A patch of aromatic rings, prolines and aliphatic side chains offers a binder few charges to pair with, so recognition has to rely largely on shape and backbone hydrogen bonds. That was the problem posed by this site, built from strands and loops of the lipid A acyltransferase PagP of Laribacter hongkongensis.

Target sequence: GDTVPAVPETPAAPAAPAVQETPASSAAPGFWQRSWDNVETTWRSDRYELYLPAITWHNRAFYDRDKIDEYNEHPWGLGLGRYRYDSDGNWHALYAMFFLDSHDKVEPFAGYAWQKIWRPADDVRLGAGFTVGVTARSDYSYIPFPAILPLVSVEYRRLALQATYIPGGHNNGNVLFGWLRWQL

Starting nanobody: QVQLQESGGGLVQAGGSLRLSCAASGYTESIWIMGWYRQAPGKEREFVAAISRIGIIGYADSVKGRFTISRDNAKNTVYLQMNSLKPEDTAVYYCAARVPLFLKGEEYWGQGTQVTVSS

Predicted complex (target, then binder):
């Protein structure tokens, strides 16, 4: 027997340049691919947090007094989310929440959230960002309706107070909605 | 900035059919839900049917099986086929359109079209 092993050729250069030049597999991911990757990574998180609605506040500058008296500003509800902090320290969550709206009707909301996180102290976090999601209301036969809302938060250890503002016009919208989050 | 124009109303005998149309014009790219509401004299406006941009449909219980909603996104038009009409269906029918909730969700209404069902 005189089998001669094949002489190995020098390995090709690293694939770094091809990643930059190939649109789908080797180029830097675009906005939508990064967004989907973030959602998928957050979905795989084993960290959970509870959401407890705390307050709805209608901006008195845009409401007639008698309309304000008709609204419930102490909502009841519950939510659950998966969350993570990415390599930049920013917060991501996939969540579902049910609450009573200002007319005491059930309103589901489910979506994805992101906040830039500032850490002024070891146990303190401040957040600002947004959520994209789907909601539904009884007066539209619960047909799903997409929404994008801003977020801010003040956070201490496992507890966060988080809020959104829903802009609007006269006697419509212009509502501050706040909730507590507890990291499990 | 969105205008809605209803057509197709009129007088019909019980058991008959009508087809309502509602065409949207103006800034229509943002319309997510289009639908129909109705108001009989002395009553509150009530939901009839709605359809989302991606084809999700809802009906009021009182019209299920008799009314069919459809939507042509290319023409920005919604249709309501009303079959087996009853005198109780007599009302002014309003077209409505809703845009996504971004900063401020907007609701737009047509002027209404009268549907009268005689016995």
């Amino acid at each position: 027997g005189d089998t001669v092993p094949a002489v190995p050729e020098t390995p090709a250069a690293p694939a770094a340049p091809a990643v930059q030049e190939t649109p789908a597999s080797s180029a830097a991911p675009g906005f939508w691919q990064r967004s989907w990757d973030n959602v998928e990574t957050t979905w795989r998180s084993d960290r959970y947090e509870l959401y407890l609605p705390a307050i709805t506040w209608h901006n008195r500058a845009f409401y007639d007094r008698d309309k304000i008296d008709e609204y419930n500003e102490h909502p009841w509800g519950l939510g659950l989310g998966r969350y993570r902090y990415d390599s930049d320290g920013n917060w991501h969550a996939l969540y579902a929440m049910f609450f009573l709206d200002s007319h005491d009707k059930v309103e589901p909301f489910a979506g994805y959230a992101w906040q830039k996180i500032w850490r002024p102290a070891d146990d303190v976090r401040l957040g600002a960002g947004f959520t994209v999601g789907v909601t539904a209301r009884s007066d539209y036969s619960y047909i799903p309706f997409p929404a994008i809302l801003p977020l801010v938060s003040v956070e201490y250890r496992r507890l966060a107070l988080q809020a959104t503002y829903i802009p609007g016009g006269h006697n419509n919208g212009n509502v501050l909605f706040g909730w507590l989050r507890w990291q499990l | 900035q969105v205008q809605l124009q209803e057509s197709g109303g009129g007088l019909v005998q019980a058991g008959g059919s009508l087809r309502l149309s509602c065409a949207a014009s103006g800034y229509t790219e943002s319309i997510w839900i289009m639908g129909w509401y109705r108001q009989a004299p002395g009553k509150e406006r009530e939901f009839v049917a709605a359809i989302s941009r991606i084809g999700i449909i809802g009906y009021a219980d009182s019209v299920k099986g008799r009314f069919t909603i459809s939507r042509d996104n290319a023409k920005n038009t919604v249709y309501l086929q009303m079959n087996s009409l009853k005198p109780e269906d007599t009302a002014v029918y309003y077209c409505a359109a809703r845009v996504p909730l971004f900063l401020k969700g907007e609701e737009y209404w047509g002027q209404g079209t009268q549907v009268t069902v005689s016995s």

All structures and binding effects here came from computation, not experiment. Each mutant was made from the baseline, the best design so far. Residues numbered above 119 belong to the target, and the rest to the binder unless stated otherwise.

At the start, the binder's CDR1 and CDR2 loops covered target residues Ile143 to Pro146, its framework met Asp139 and Ser141, and CDR3 reached from Tyr140 to Ile148.

## Mutant 1: Val99Pro/Lys104Glu/Glu107Ile

In CDR3, Val99 grazed target Phe145, Lys104 had no lasting partner, and Glu107 packed against Tyr140 and hydrogen-bonded to it. The mutant's predicted affinity was similar to the baseline's, so it was not kept. Glu104 hydrogen-bonded to target His58, Tyr71 and Ser102, while Ile107 lay against Asp139 and Tyr140. Losing the Glu107 hydrogen bond and Arg98's packing on Phe145 may have offset these gains.

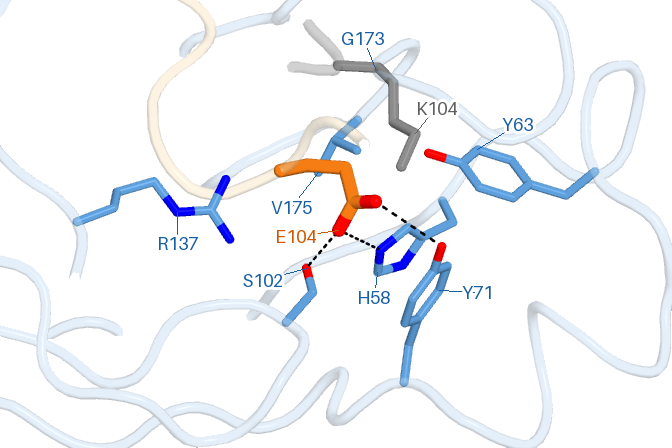
Lys104Glu near target His58, Tyr71 and Ser102, with the old binder overlaid on the new pose, the old side chain gray, the new one orange and target residues blue. Dashes in these pictures mark polar contacts in a single prediction; some don't hold up in repeat predictions, and the text doesn't count them.

## Mutant 2: Val99Leu/Pro100Thr

Val99 brushed target Phe145, and its neighbor Pro100 rested on Pro146. The mutant was flagged as a probably looser binder than the baseline. It could not be placed reliably on the target, so contacts gave no explanation, though removing proline may have made CDR3 more flexible.

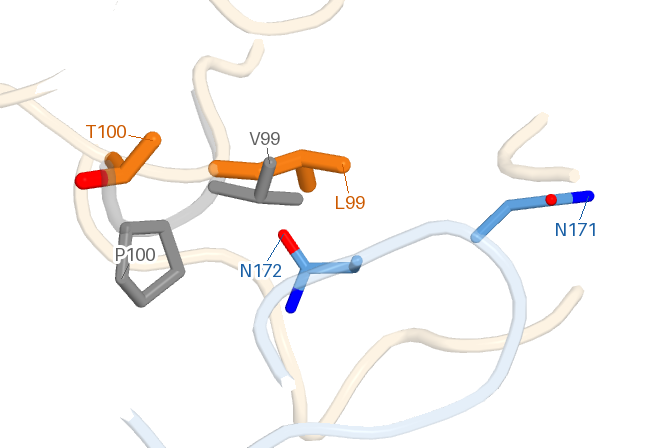
Val99Leu/Pro100Thr with target Asn171 and Asn172, the old binder overlaid on the new pose.

## Mutant 3: Val99Pro/Lys104Glu

Two changes from mutant 1 returned, replacing residues with little or no target contact, while Glu107 stayed. Predicted binding was judged worse than the baseline's, and no dependable binding mode emerged. Only position 107 differed from mutant 1, so isoleucine there apparently helped in this particular combination.

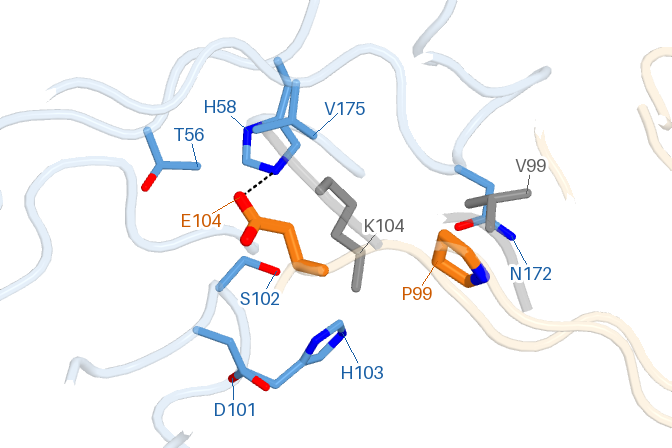
Val99Pro/Lys104Glu with target His58, Asp101 and Ser102, the old binder overlaid on the new pose.

## Mutant 4: Leu101Pro/Lys104Pro

In CDR3, Leu101 lightly touched target Phe145, Ala147 and Ile166, while Lys104 was unengaged. Versus the baseline, this was predicted to be an equally good binder, and it was not kept. Pro101 packed against Phe145 and Ala147, and the Gly105 backbone hydrogen-bonded to Pro167 and Asn172. Two prolines may have reshaped the loop without net benefit.

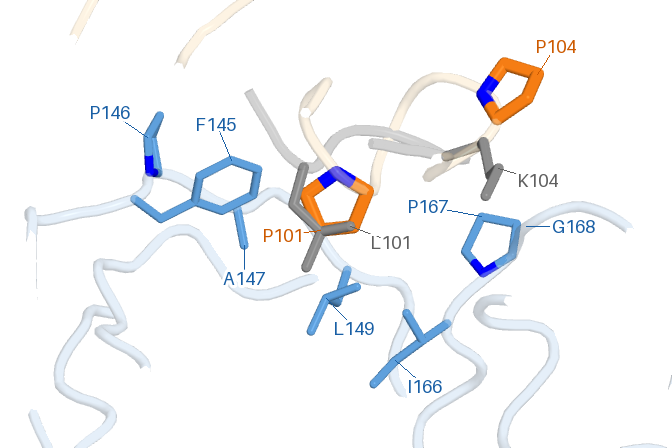
Leu101Pro/Lys104Pro with target Phe145, Ala147, Pro167 and Gly168.

## Mutant 5: Trp32Asp/Arg98Tyr

Trp32 of CDR1 hydrogen-bonded to the target's Pro144 backbone and covered Phe145 and Pro146. Arg98 of CDR3 lay on Tyr140 and Phe145, near the similarly charged Arg137. Computed affinity was lower than the baseline's, with no convincing placement. Trading a large indole for a small carboxylate beside nonpolar rings was a plausible cause, although neither change was tested alone.

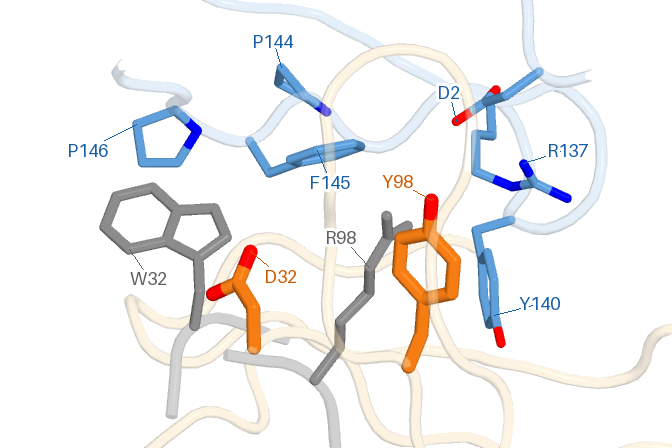
Trp32Asp/Arg98Tyr with target Tyr140, Pro144, Phe145 and Pro146.

## Mutant 6: Glu29Ser/Ser52Gly

Glu29 of CDR1 made no persistent contact, and Ser52 of CDR2 just reached target Ile143. The prediction flagged this mutant as tighter, and it became the baseline. Ser29 remained unengaged and Gly52 still only grazed Ile143, so direct contacts did not explain the gain. Removing a charge or freeing the CDR2 backbone may have contributed.

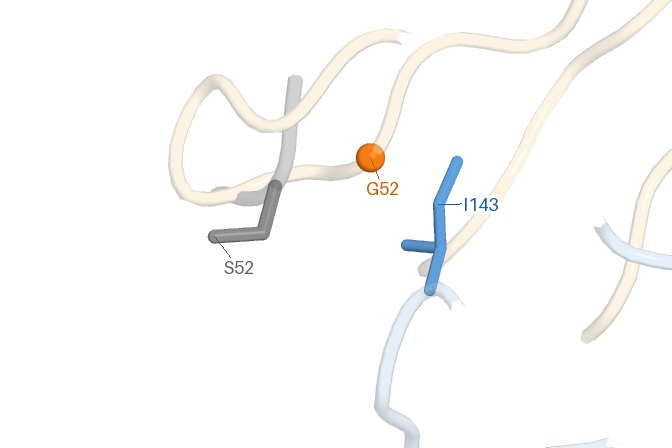
Ser52Gly beside target Ile143.

## Mutant 7: Leu101Phe/Glu107Pro

In this baseline, Leu101 packed against target Phe145 and Ala147 and formed backbone-to-backbone hydrogen bonds with Pro146 and Ile148. Glu107 still held Tyr140. Modelled binding was judged worse, and the complex was too uncertain to interpret. A rigid ring may have disturbed the backbone pairing, and proline could not have replaced glutamate's side-chain hydrogen bond.

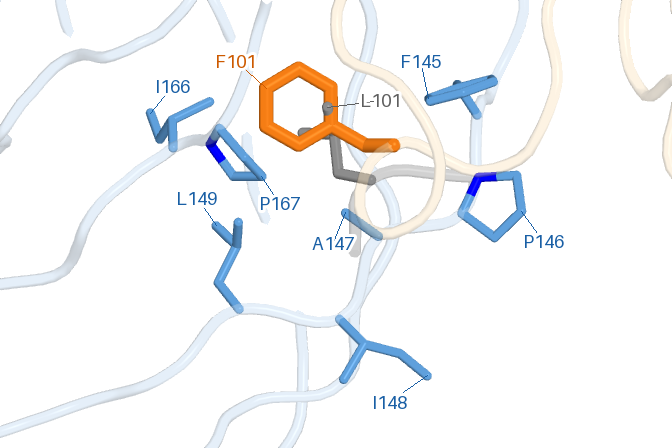
Leu101Phe with target Phe145, Pro146, Ala147 and Ile148.

## Mutant 8: Gly52Asn/Arg98Leu/Glu107Arg

Gly52 skimmed target Ile143, Arg98 covered Tyr140 and Phe145, and Glu107 bonded to Tyr140. This mutant was expected to bind about as well as the baseline, which stayed. The binder shifted, with Asn52 hydrogen-bonding to the Pro144 backbone and Leu98 keeping both aromatic contacts. Arg107 bonded to Tyr140 and formed a salt bridge with Asp139. Its closeness to Arg137, and Leu101's lost bond to Pro146, may have cancelled the gains.

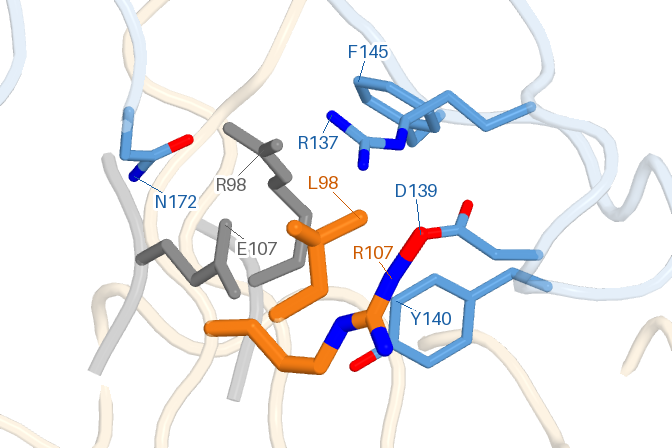
Arg98Leu/Glu107Arg with target Arg137, Asp139, Tyr140 and Phe145.

## Mutant 9: Gly52Ser/Arg98Leu/Glu107Ile

The same three residues, facing target Ile143, Phe145 and Tyr140, were changed again. Predicted affinity was probably lower than the baseline's. Leu98 kept its packing, but Ile107 scarcely reached Tyr140. Leu101 lost its hold on Phe145, Pro146 and Ala147. These losses may have outweighed new packing by Leu103 on Ile148, Leu149 and Pro167.

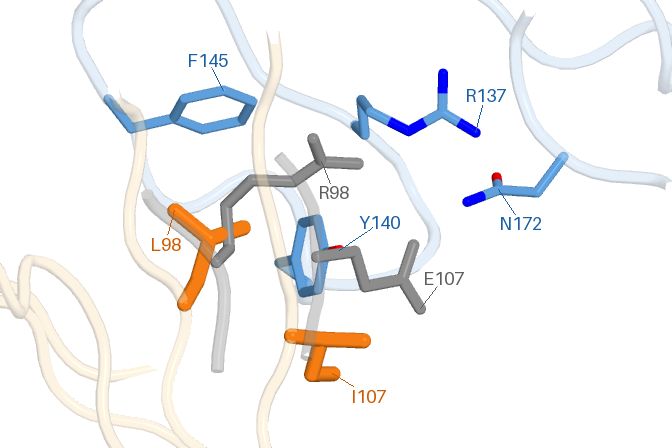
Arg98Leu/Glu107Ile with target Arg137, Tyr140 and Phe145.

## Mutant 10: Ile51Thr/Leu101Tyr

Ile51 of CDR2 grazed target Ile143, while Leu101 lay along the strand from Phe145 to Ile148. The mutant was flagged as looser than the baseline in the prediction. Tyr101 packed against Phe145, Ala147 and Ile166 but lacked both backbone hydrogen bonds, and Glu107 lost its bond to Tyr140. Extra ring surface seemed a poor exchange for those bonds, though Thr51 may also have mattered.

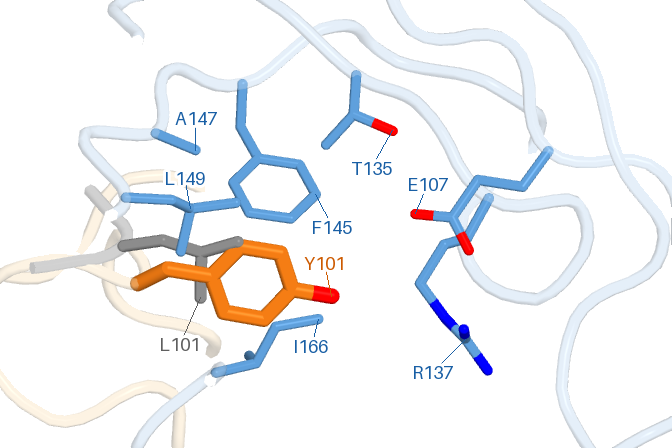
Leu101Tyr with target Phe145, Ala147 and Ile166.

## Mutant 11: Lys104Tyr/Glu107Asn

Lys104 brushed target Pro167 and Gly168, and Glu107 bonded to Tyr140. Computed binding was judged equivalent, leaving the baseline unchanged. Asn107 preserved the hydrogen bond, suggesting that it needed no negative charge. Tyr104 reached a patch including target Phe99, Asp101 and Val175, but Leu101 gave up contacts with Phe145, Pro146 and Ala147, perhaps an even trade.

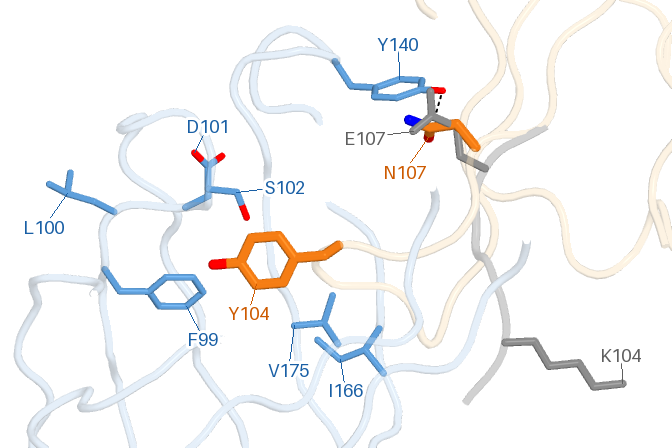
Lys104Tyr/Glu107Asn with target Phe99, Asp101, Tyr140 and Val175, the old binder overlaid on the new pose.

## Mutant 12: Phe102Trp/Lys104Tyr

Phe102 of CDR3 rested on target Ile148, and Lys104 skimmed Pro167 and Gly168. Versus the baseline, the mutant was predicted, with some doubt, to be the weaker binder. Trp102 still packed only against Ile148, Tyr104 hardly met Pro167, and Arg98 lost Phe145. The larger side chains apparently added bulk without finding new partners.

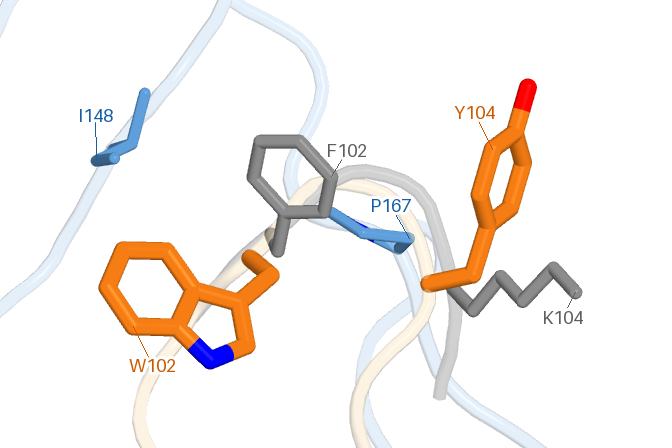
Phe102Trp/Lys104Tyr with target Ile148 and Pro167.

## Mutant 13: Gly52Leu/Glu106Ser/Glu107Thr

Gly52 and Glu106 made glancing contact with target Ile143 and Gly168, respectively, while Glu107 held Tyr140. Predicted affinity was far lower than the baseline's, and no trustworthy complex formed. Leucine may have crowded position 52 without the hydrogen bond that asparagine had offered, but the two CDR3 changes could also have been responsible.

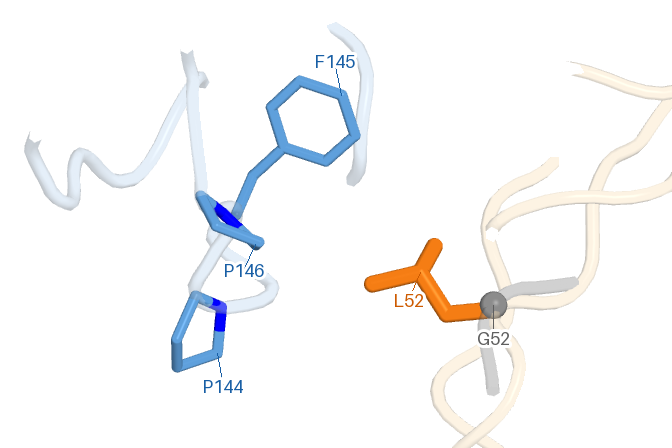
Gly52Leu with target Pro144, Phe145 and Pro146, the old binder overlaid on the new pose.

## Mutant 14: Pro100Ala/Phe102Leu/Lys104Arg

Pro100 sat on target Pro146 and Phe102 on Ile148, with Lys104 grazing Pro167 and Gly168. Flagged as tighter in the prediction, this mutant became the baseline. Ala100 and Leu102 kept their predecessors' partners, Arg104 only brushed Pro167, and Leu101 gained packing against Leu149 and Ile166. Smaller neighbors may have let Leu101 settle against the strands, although no change was isolated.

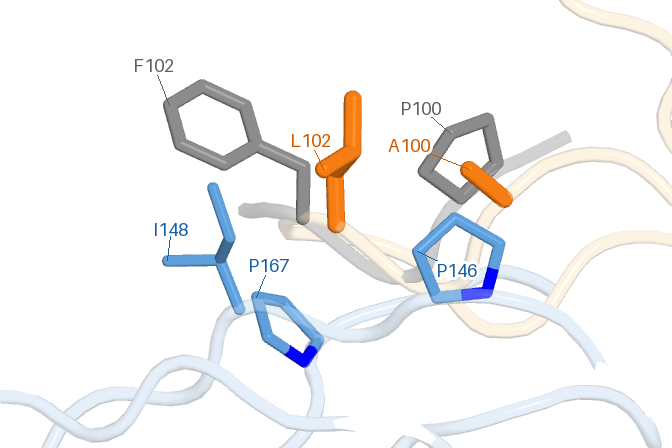
Pro100Ala/Phe102Leu with target Pro146, Ile148 and Pro167.

## Mutant 15: Ile51Leu/Glu106Thr/Glu107Tyr

Ile51 just reached target Ile143, Glu106 now grazed Asn172, and Glu107 hydrogen-bonded to Tyr140. Modelled binding was judged worse than the baseline's. Tyr107 bonded to Asp139 instead and packed against Tyr140 and Asn172. Although Leu101 and Arg104 gained other strand contacts, Leu101 lost its Pro146 bond and its packing on Ala147 and Leu149, which may have cost more.

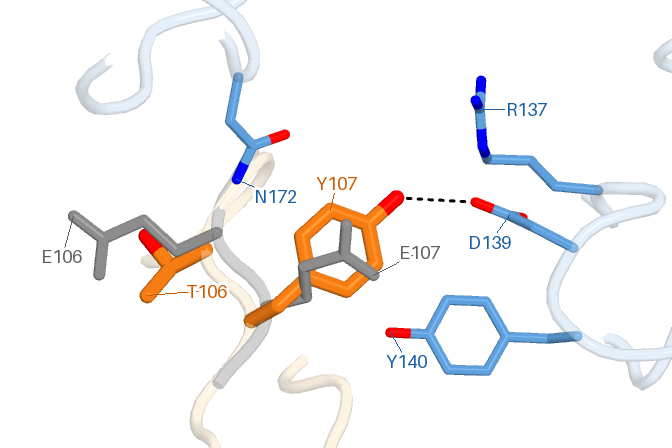
Glu106Thr/Glu107Tyr with target Asp139, Tyr140 and Asn172.

## Mutant 16: Ile54Asp/Val99Gln/Arg104Gly

Ile54 of CDR2 had no stable partner, while Val99 and Arg104 lightly touched target Phe145 and Pro167, respectively. Versus the baseline, this was predicted to be the stronger binder, and its changes were kept. The new residues made only marginal contacts, but Leu103 gained packing and a backbone-to-backbone hydrogen bond with Ile148. Arg98 left both Phe145 and the repulsive Arg137, while Glu107 came near the negative Asp139. The benefit was probably indirect, perhaps through a CDR3 shape that extended the backbone pairing.

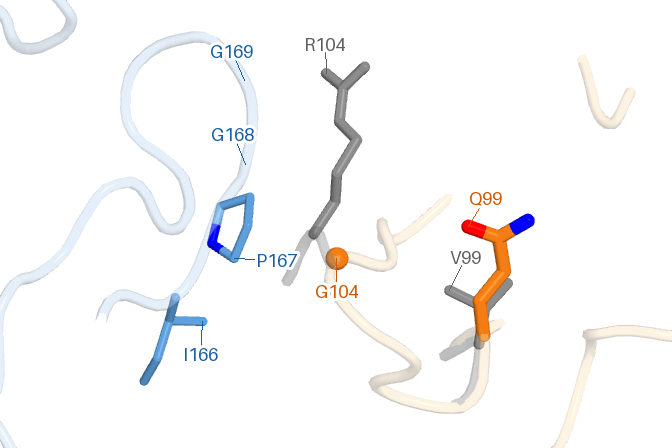
Val99Gln/Arg104Gly with target Ile166, Pro167, Gly168 and Gly169.

## The final design

Mutant 16 was the best overall, carrying Glu29Ser/Ser52Gly/Ile54Asp/Val99Gln/Pro100Ala/Phe102Leu/Lys104Gly relative to the start. It was predicted to bind far better than the starting nanobody, with moderate confidence in the modelled interface.

Final sequence: QVQLQESGGGLVQAGGSLRLSCAASGYTSSIWIMGWYRQAPGKEREFVAAIGRDGIIGYADSVKGRFTISRDNAKNTVYLQMNSLKPEDTAVYYCAARQALLLGGEEYWGQGTQVTVSS

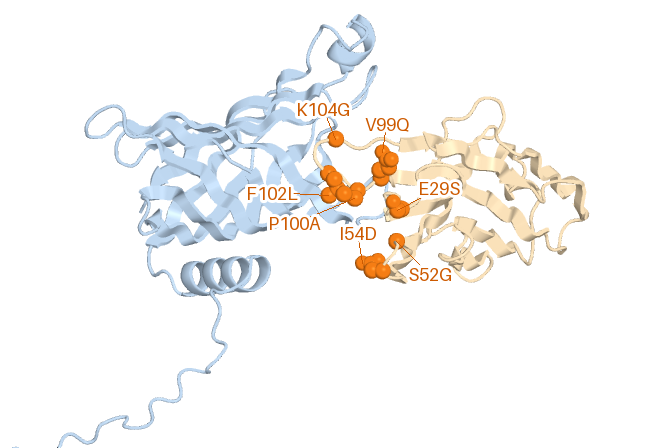
The final complex, with the target pale blue, the binder pale orange and side chains that differ from the start as orange spheres.

The predictions favored a CDR3 that paired its backbone with target Pro146 and Ile148 and covered that strand with aliphatic side chains: Ala100, Leu101, Leu102 and Leu103. Alongside it, hydrophobic Trp32, Ile33 and Ile56 covered Ile143 to Pro146, while framework Tyr37 and Phe47 held Asp139 and Ser141. Target Tyr140 was generally best served by a side chain with nonpolar packing surface at 98 and a hydrogen-bonding one at 107, where glutamate, asparagine and arginine all made the bond.

The predictions disfavored mutants carrying aromatic rings at 101, tryptophan at 102, leucine at 52 or aspartate at 32, although each came with other changes. Extra contacts from position 104 brought no net gain. Above all, they favored keeping Leu101 seated on the target strand, since no mutant seen to lose its backbone bond to Pro146 improved on the baseline.